The target is the 5'-deoxynucleotidase HDDC2.

Target sequence: MSDILKFLTLIGKLKATKRTGWVQRGVQSPESVSDHMYRMSIICFLLGGVTTDDTAAKLNKDHCIKLALAHDMAECIVGDLTPSDGVSKDEKHRKEKEAMEQLSELAGEQAGRELYELWEEYEYQKTPEANFVKDVDRFEMVLQAHEYESEENQPGRLQDFFDSTKRKFQHPLVKGWVDELNKTRNENIDGSK

Starting minibinder sequence: EKSKDEVMKEFLAQIPDEEDRDDFVEFQMDSMKGPKMKSSEEYLAYLKKVMAKQPEFRRLLKR

Predicted starting complex, target first:
Amino acid sequence: MSDILKFLTLIGKLKATKRTGWVQRGVQSPESVSDHMYRMSIICFLLGGVTTDDTAAKLNKDHCIKLALAHDMAECIVGDLTPSDGVSKDEKHRKEKEAMEQLSELAGEQAGRELYELWEEYEYQKTPEANFVKDVDRFEMVLQAHEYESEENQPGRLQDFFDSTKRKFQHPLVKGWVDELNKTRNENIDGSK
Amino acid sequence: EKSKDEVMKEFLAQIPDEEDRDDFVEFQMDSMKGPKMKSSEEYLAYLKKVMAKQPEFRRLLKR
């Protein structure tokens, strides 16, 4: 099998790799890693389209989309690992680096280098674009958590995910979306009482 | 008898610093898969193992 076909086969595993946090919390139909990455990429398309904020005009939208698509690619390899005792942050980083090196070799010199550099840029939060995409990652998670709460008729059940991110959002565009989401969610919680 | 939600809430309450609680929750979202856990006791034991592997978090565990 060619290197490119091997690469695409590995990437295809992202469609079957369920996000660990949802699985551990017993969400009925947990999203895949690729589902998460796809919506993040779409959210990045909204950059600069609906705001008058000058900071939005300074970010490279196409680069943010690439960051969203590359940042979790290593999960196609690392997500198959199920250590019973968990993993340290350092061990997870080493495994992701090894996975991205493997993926980079299979993708060919030019594409492989770009994917590895995008992963590394995000991993180390090197740029304002990487910082923005991290905000998008957190926002996509709480949007998904709200949707699970609504779909499963369990208002407020996933509150800890909202609590853990509420002080971490930095970009004004994302803060605005989070504020609107929280207003909608709080109405649903209050209406269930 | 306790749900996994109740276990997580009680586990997080044992972490006094809000930032440390937030960081643990964020790390767990994208951590590697654990074993399938059928009971809340198994879930609590797993959370303790994960925290123990993080040198920066080990001081936060209450026994």
């Amino acid at each position: 099998m060619s290197d490119i076909l091997k690469f695409l086969t590995l990437i295809g595993k992202l469609k079957a790799t369920k996000r660990t946090g949802w699985v551990q919390r017993g969400v009925q139909s947990p999203e895949s890693v690729s589902d998460h990455m796809y919506r993040m990429s779409i959210i990045c398309f909204l950059l600069g389209g609906v705001t008058t904020d000058d900071t939005a005009a300074k970010l490279n939208k196409d680069h943010c989309i690439k960051l969203a698509l590359a940042h979790d690619m290593a999960e196609c390899i690392v997500g198959d690992l199920t250590p019973s005792d968990g993993v340290s942050k350092d061990e997870k980083h080493r495994k992701e680096k090894e996975a991205m090196e493997q993926l980079s070799e299979l993708a060919g010199e030019q594409a492989g280098r770009e994917l590895y550099e995008l992963w590394e840029e995000y991993e180390y939060q090197k740029t304002p674009e990487a910082n923005f995409v991290k905000d998008v990652d957190r926002f996509e998670m709480v949007l998904q958590a709200h949707e699970y709460e609504s779909e499963e008729n369990q208002p407020g059940r996933l509150q800890d995910f909202f609590d853990s991110t509420k002080r971490k959002f930095q970009h004004p565009l994302v803060k605005g979306w989070v504020d609107e989401l929280n207003k909608t969610r709080n109405e649903n919680i209050d209406g269930s009482k | 008898e306790k749900s996994k939600d109740e276990v997580m809430k009680e586990f997080l309450a044992q972490i006094p610093d809000e930032e440390d609680r937030d960081d643990f929750v964020e790390f767990q979202m994208d951590s590697m898969k654990g074993p399938k856990m059928k009971s809340s006791e198994e879930y609590l034991a797993y959370l303790k193992k994960v925290m123990a592997k993080q040198p920066e978090f080990r001081r936060l565990l209450k026994r």

All structures here are computed, and every effect on binding is a prediction rather than a measurement.

The predicted interaction between the target and the p.Tyr46His variant suffers relative to the starting design, which is the initial reference. Binder Tyr46, in helix 3, rests against target Gly86. The variant cannot be placed reliably on the target, but the smaller, more polar histidine may cover this loop less well.

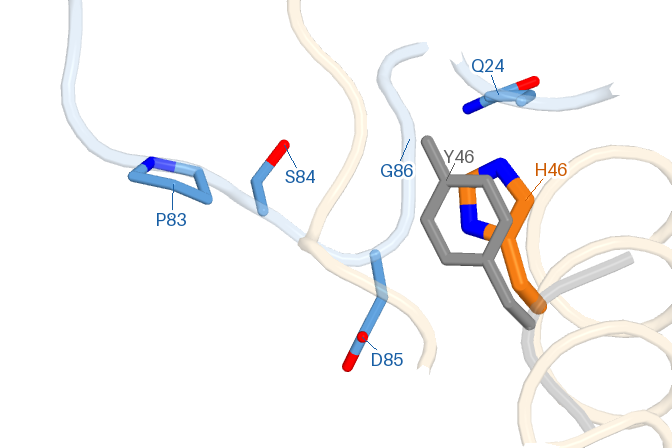
The p.Tyr46His edit, with the old side chain in gray, the new one in orange and target residues, including Ser84, Asp85 and Gly86, in blue. These views use one predicted model apiece and draw its polar contacts as dashes; the description keeps to bonds found in a majority of the models.

With p.Val25Thr/p.Glu26Pro in place, the target is predicted to be engaged far worse than by the reference. In binder helix 2, Val25 lies against target Phe161 and Ser164, while Glu26 pairs with target Lys134, Arg138 and Lys168. No dependable complex emerges. Proline probably disturbs the helix and threonine makes a nonpolar contact more polar, although their effects cannot be separated.

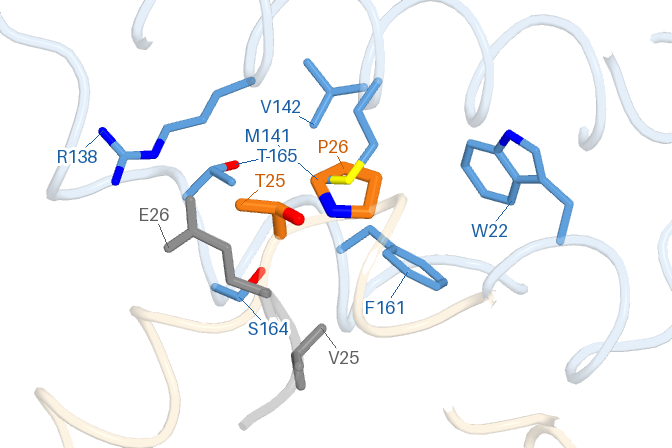
The p.Val25Thr/p.Glu26Pro variant laid onto the reference pose, near target Arg138, Phe161 and Ser164.

The p.Glu19Trp variant is compared with the reference, and its predicted binding is judged far worse. Binder Glu19, in helix 2, only grazes target Arg167, and the variant's placement is uncertain. So marginal a contact does not explain so large a loss.

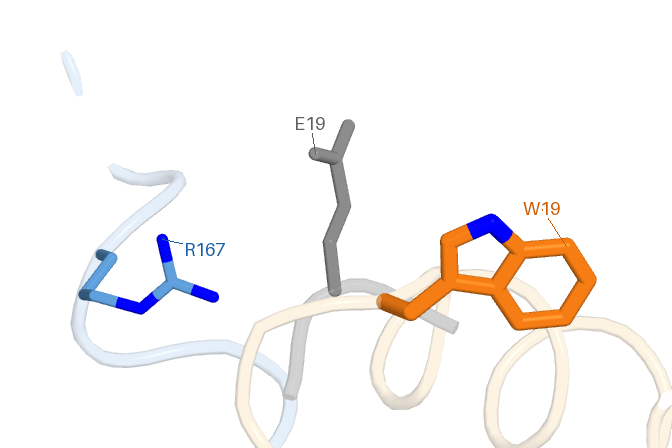
The p.Glu19Trp variant laid onto the reference pose, beside target Arg167.

The p.Ser31Glu variant is expected to bind the target less tightly than the reference. Binder Ser31, in the loop after helix 2, has a backbone hydrogen bond with target Thr20. The new contacts cannot be assigned with confidence, but a negative charge may be poorly suited to this loop position.

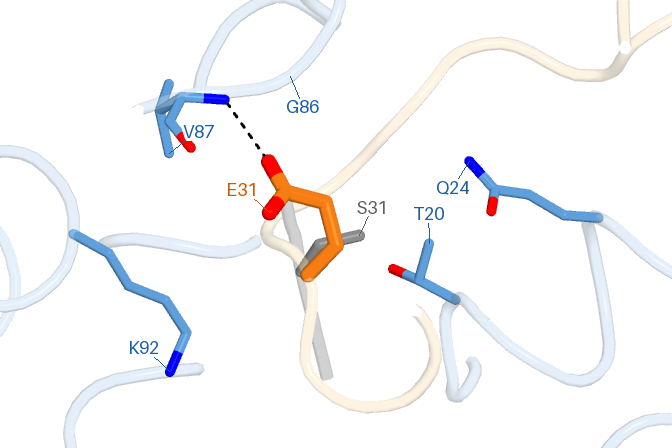
The p.Ser31Glu edit with target Thr20, Gln24, Val87 and Lys92.

The modelled interaction between the target and the p.Gln28His/p.Gln54Thr variant suffers greatly. Binder Gln28, in helix 2, hydrogen-bonds to target Gln24. Binder Gln54, just beyond helix 3, bonds to the backbone of target Val87 and Lys89 and touches Ser88 between them. The variant finds no convincing binding mode. Either replacement could lack the reach and geometry of the glutamine amide.

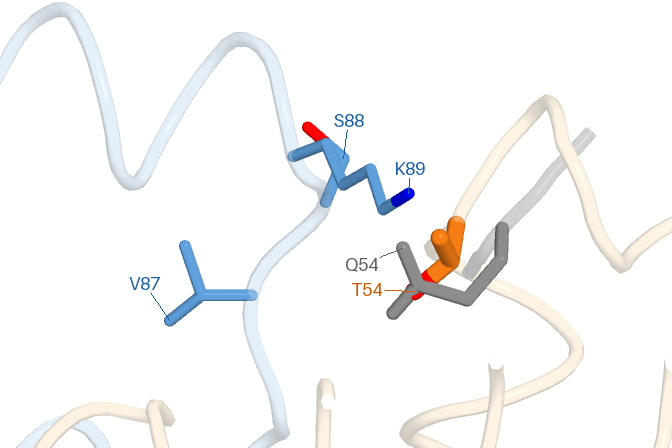
The p.Gln54Thr edit with target Val87, Ser88 and Lys89.

With p.Asp5Ser/p.Met29Val in place, computed engagement of the target is worse than with the reference. Binder Asp5, in helix 1, forms salt bridges with target Arg25 and Arg157. Binder Met29, in helix 2, nestles among target Arg19, Gly21, Trp22, Met141 and Phe161. The new arrangement is uncertain, and the cause could be the lost charge, the shorter reach of valine, or both.

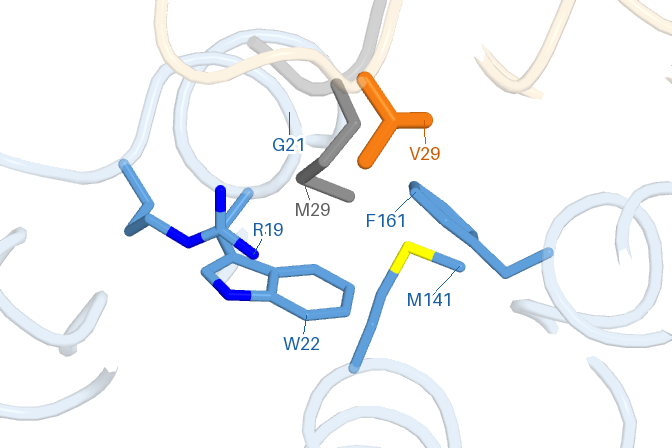
The p.Met29Val edit among target Arg19, Gly21, Trp22, Met141 and Phe161.

Assessed against the reference, the p.Lys53His variant is judged worse in predicted binding. Binder Lys53, in helix 3, lies along the target loop from Asp85 to Ser88. No trustworthy placement is obtained with histidine, whose compact ring may follow this surface less readily than a long, flexible chain.

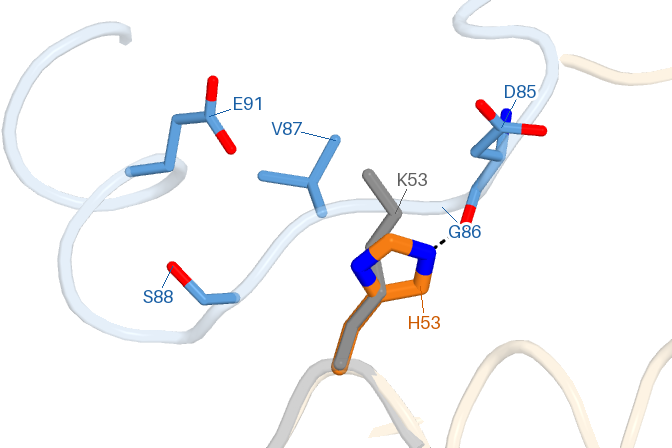
The p.Lys53His edit with target Asp85, Gly86, Val87 and Ser88.

The p.Ser31Asn variant is expected to bind the target more tightly than the reference. The backbone hydrogen bond with target Thr20 persists, and the changes fall on neighbouring residues. Binder Met29 gains a main-chain hydrogen bond to that same threonine. Binder Lys33 leaves target Thr82 to rest on Thr20 and bond to the backbone of target Lys18, while binder Asp30 loses a backbone hydrogen bond with target Lys92. The neutral amide may favor a loop shape that fits the target better. This variant becomes the reference.

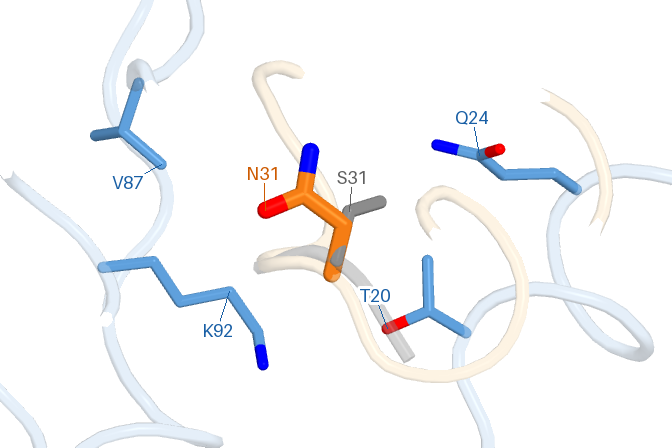
The p.Ser31Asn edit with target Thr20, Gln24, Val87 and Lys92.

The predicted interaction between the target and the p.Gln14Glu/p.Lys33Arg variant suffers. Binder position 14, in helix 1, has no lasting target contact in either form. In the binder loop, Arg33 leans on target Thr82, giving up the lysine's contacts with target Lys18, Thr20, Gln24 and Gly79. The main-chain bond from binder Met29 to target Thr20 also disappears. This points to the bulkier arginine, although that edit is not tested alone.

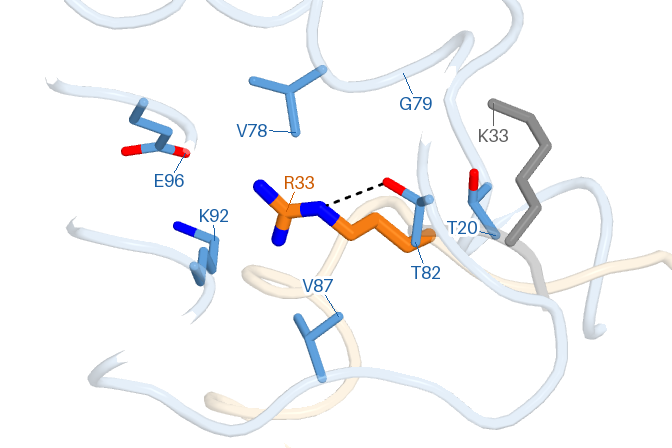
The p.Lys33Arg edit with target Thr20, Gly79 and Thr82.

With p.Lys4Leu/p.Leu61Pro in place, the target is predicted to be engaged better than by the reference. In binder helix 1, Lys4 lies against target Arg25, whereas Leu4 meets target Gln24. Binder position 61, in the terminal loop, makes no stable contact before or after. Binder Met8, Leu12 and Tyr46 gain contacts with target Arg25, Asp160 and Ser84, respectively, while binder Lys33 loses its bond to target Gly79. Removing a positive charge beside an arginine may let helix 1 settle closer, but the proline could also contribute. Both edits are carried forward.

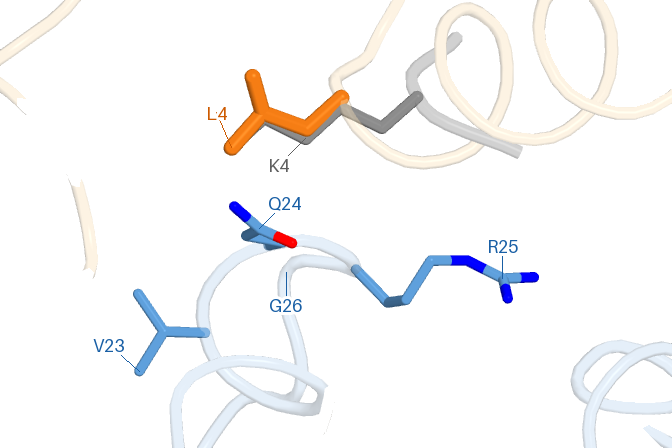
The p.Lys4Leu edit with target Val23, Gln24, Arg25 and Gly26.

The p.Glu26Gln/p.Arg58Ser variant is weighed against the reference, and its computed binding is judged better. Binder position 26 exchanges salt bridges with target Arg138 and Lys168 for a hydrogen bond and close packing with target Ser164. Binder position 58, in the terminal loop, holds no persistent contact either way. Binder Met8 and Gln28 now press against target Gln24, and binder Val25 against target Asp160. A neutral amide may be easier to bury here than a carboxylate, though neither edit is isolated. Both enter the reference.

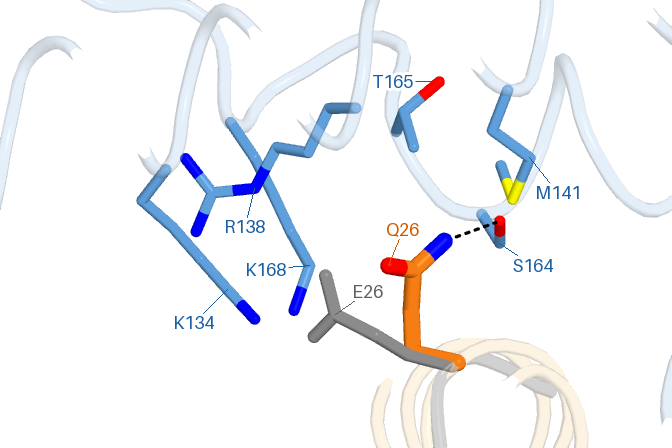
The p.Glu26Gln edit with target Arg138, Ser164 and Lys168.

The p.Asp30Leu variant is expected to bind the target far less tightly than the reference. Binder Asp30, at the end of helix 2, forms a salt bridge with target Arg19 while lying near the acidic target residues Asp72 and Asp137. Leucine removes both the like-charge proximity and the bridge, and makes a backbone hydrogen bond with target Lys92. The bond from binder Met29 to target Thr20 is lost too, as is some packing around target Gln24. The salt bridge appears to outweigh any repulsion.

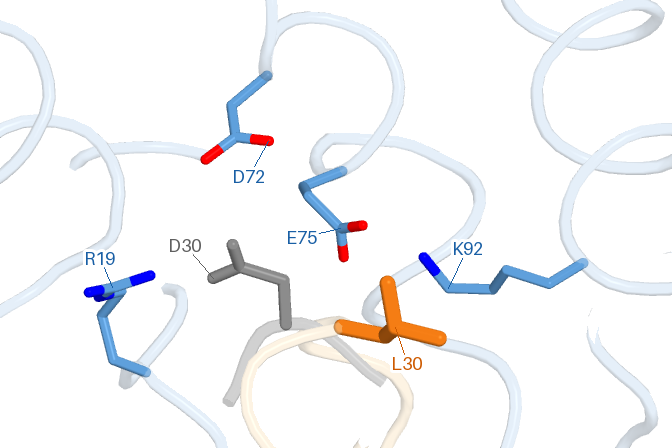
The p.Asp30Leu edit with target Arg19, Asp72, Glu75 and Lys92.

The modelled interaction between the target and the p.Gln28Leu variant suffers severely. Binder Gln28 touches and hydrogen-bonds to target Gln24 and shares a main-chain bond with target Gly21, whereas leucine keeps no consistent contact. Binder Met29 also loses its packing against target Arg19, and new contacts elsewhere do not compensate. The amide probably helps to seat helix 2 through hydrogen bonding that a hydrocarbon side chain cannot supply.

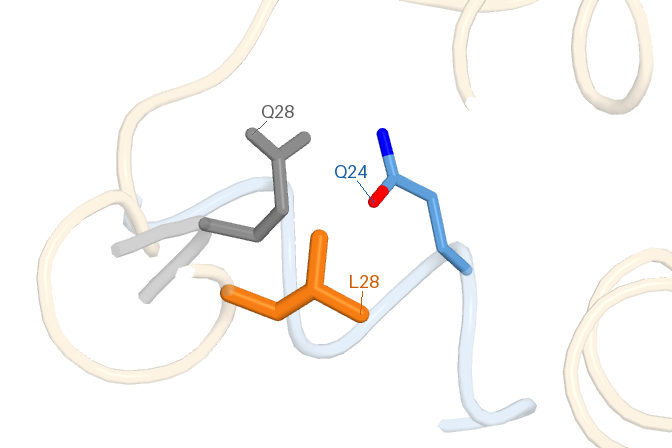
The p.Gln28Leu edit beside target Gln24.

With p.Asn31Asp/p.Lys53Gln in place, predicted engagement of the target is far worse than with the reference. Binder Asp31 forms a salt bridge with target Lys92 instead of the backbone bond to target Thr20. Binder Gln53 touches and hydrogen-bonds to target Gly86 alone, where lysine spans target Asp85 to Ser88. Binder Gln28 also loses its bond to target Gly21. The new charge may draw the binder loop out of position, and the reduced coverage by glutamine may add to the cost.

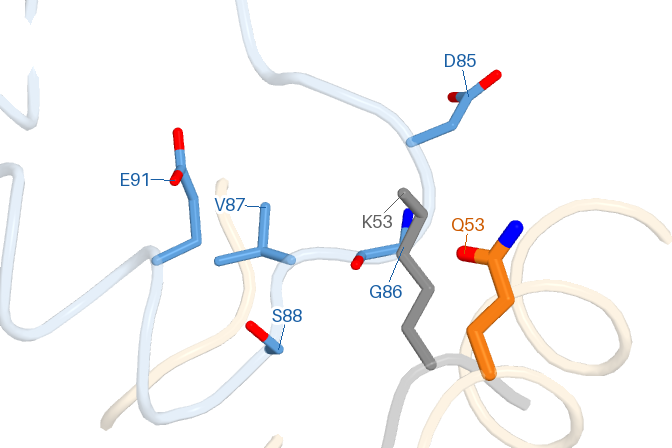
The p.Lys53Gln edit with target Asp85, Gly86, Val87 and Ser88.

Set against the reference, the p.Glu18Leu/p.Phe57Met variant is judged far worse in predicted binding. Binder Glu18, in helix 2, pairs with target Arg167, and binder Phe57, in the terminal loop, rests on target Lys89. Neither replacement maintains a contact, and the binder sits differently on the target. Either original residue, or both, may help to fix its orientation.

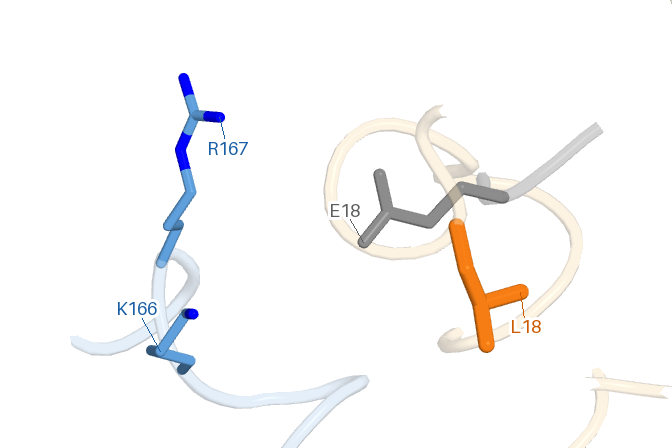
The p.Glu18Leu edit with target Lys166 and Arg167.

The p.Asp30Ser variant is expected to bind the target much less tightly than the reference. Binder Ser30 lacks the salt bridge to target Arg19 and only brushes target Glu75 and Lys92. The adjoining binder loop gains backbone bonds to target Thr20, but helix 1 loses contacts with target Gln24 and Arg157. Because a small polar residue fares badly here, as leucine does, the carboxylate itself is likely to matter.

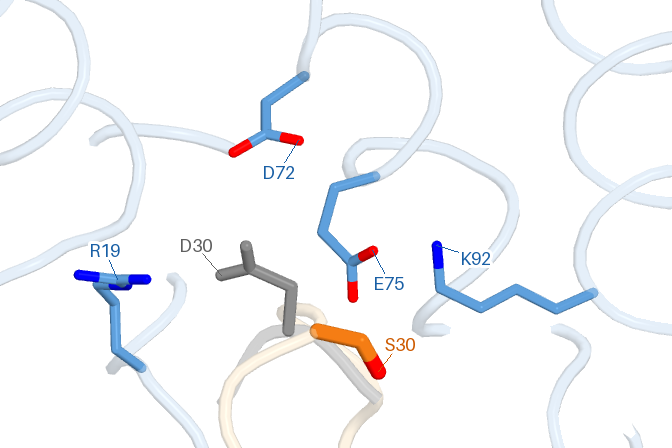
The p.Asp30Ser edit with target Arg19, Asp72, Glu75 and Lys92.

The best design overall carries p.Lys4Leu/p.Glu26Gln/p.Ser31Asn/p.Arg58Ser/p.Leu61Pro. It is predicted to bind far better than the starting design, and its interface is modelled with confidence.

Final sequence: EKSLDEVMKEFLAQIPDEEDRDDFVQFQMDNMKGPKMKSSEEYLAYLKKVMAKQPEFSRLPKR

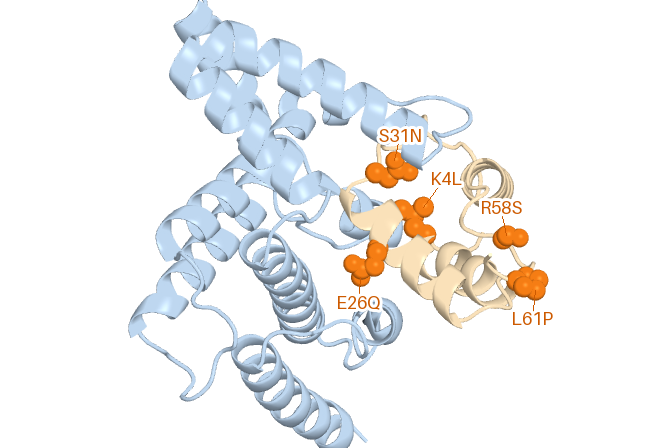
The whole final complex, with the target in pale blue, the binder in pale orange and the side chains that differ from the start as orange spheres.

The predictions favor an interface centred on binder helix 2 and the following loop. Single edits give the clearest support to glutamine at 28 against target Gln24, aspartate at 30 against target Arg19, and neutral asparagine at 31 beside target Thr20. In helix 3, they support tyrosine at 46 and lysine at 53 along target Ser84 to Ser88.

Paired edits give less certain support to methionine at 29 among target Trp22, Met141 and Phe161, valine at 25, glutamines at 26 and 54, and lysine at 33. They also suggest leucine at 4, phenylalanine at 57, and acidic residues at 5 and 18 facing target arginines.

The predictions disfavor negative charge at binder position 31, tryptophan at 19, loss of the polar groups at 28 or 30, and probably proline within helix 2. Salt bridges are best judged individually: the one to target Arg19 appears worth keeping despite nearby acids, whereas those from binder position 26 can be given up in a design with better predicted binding.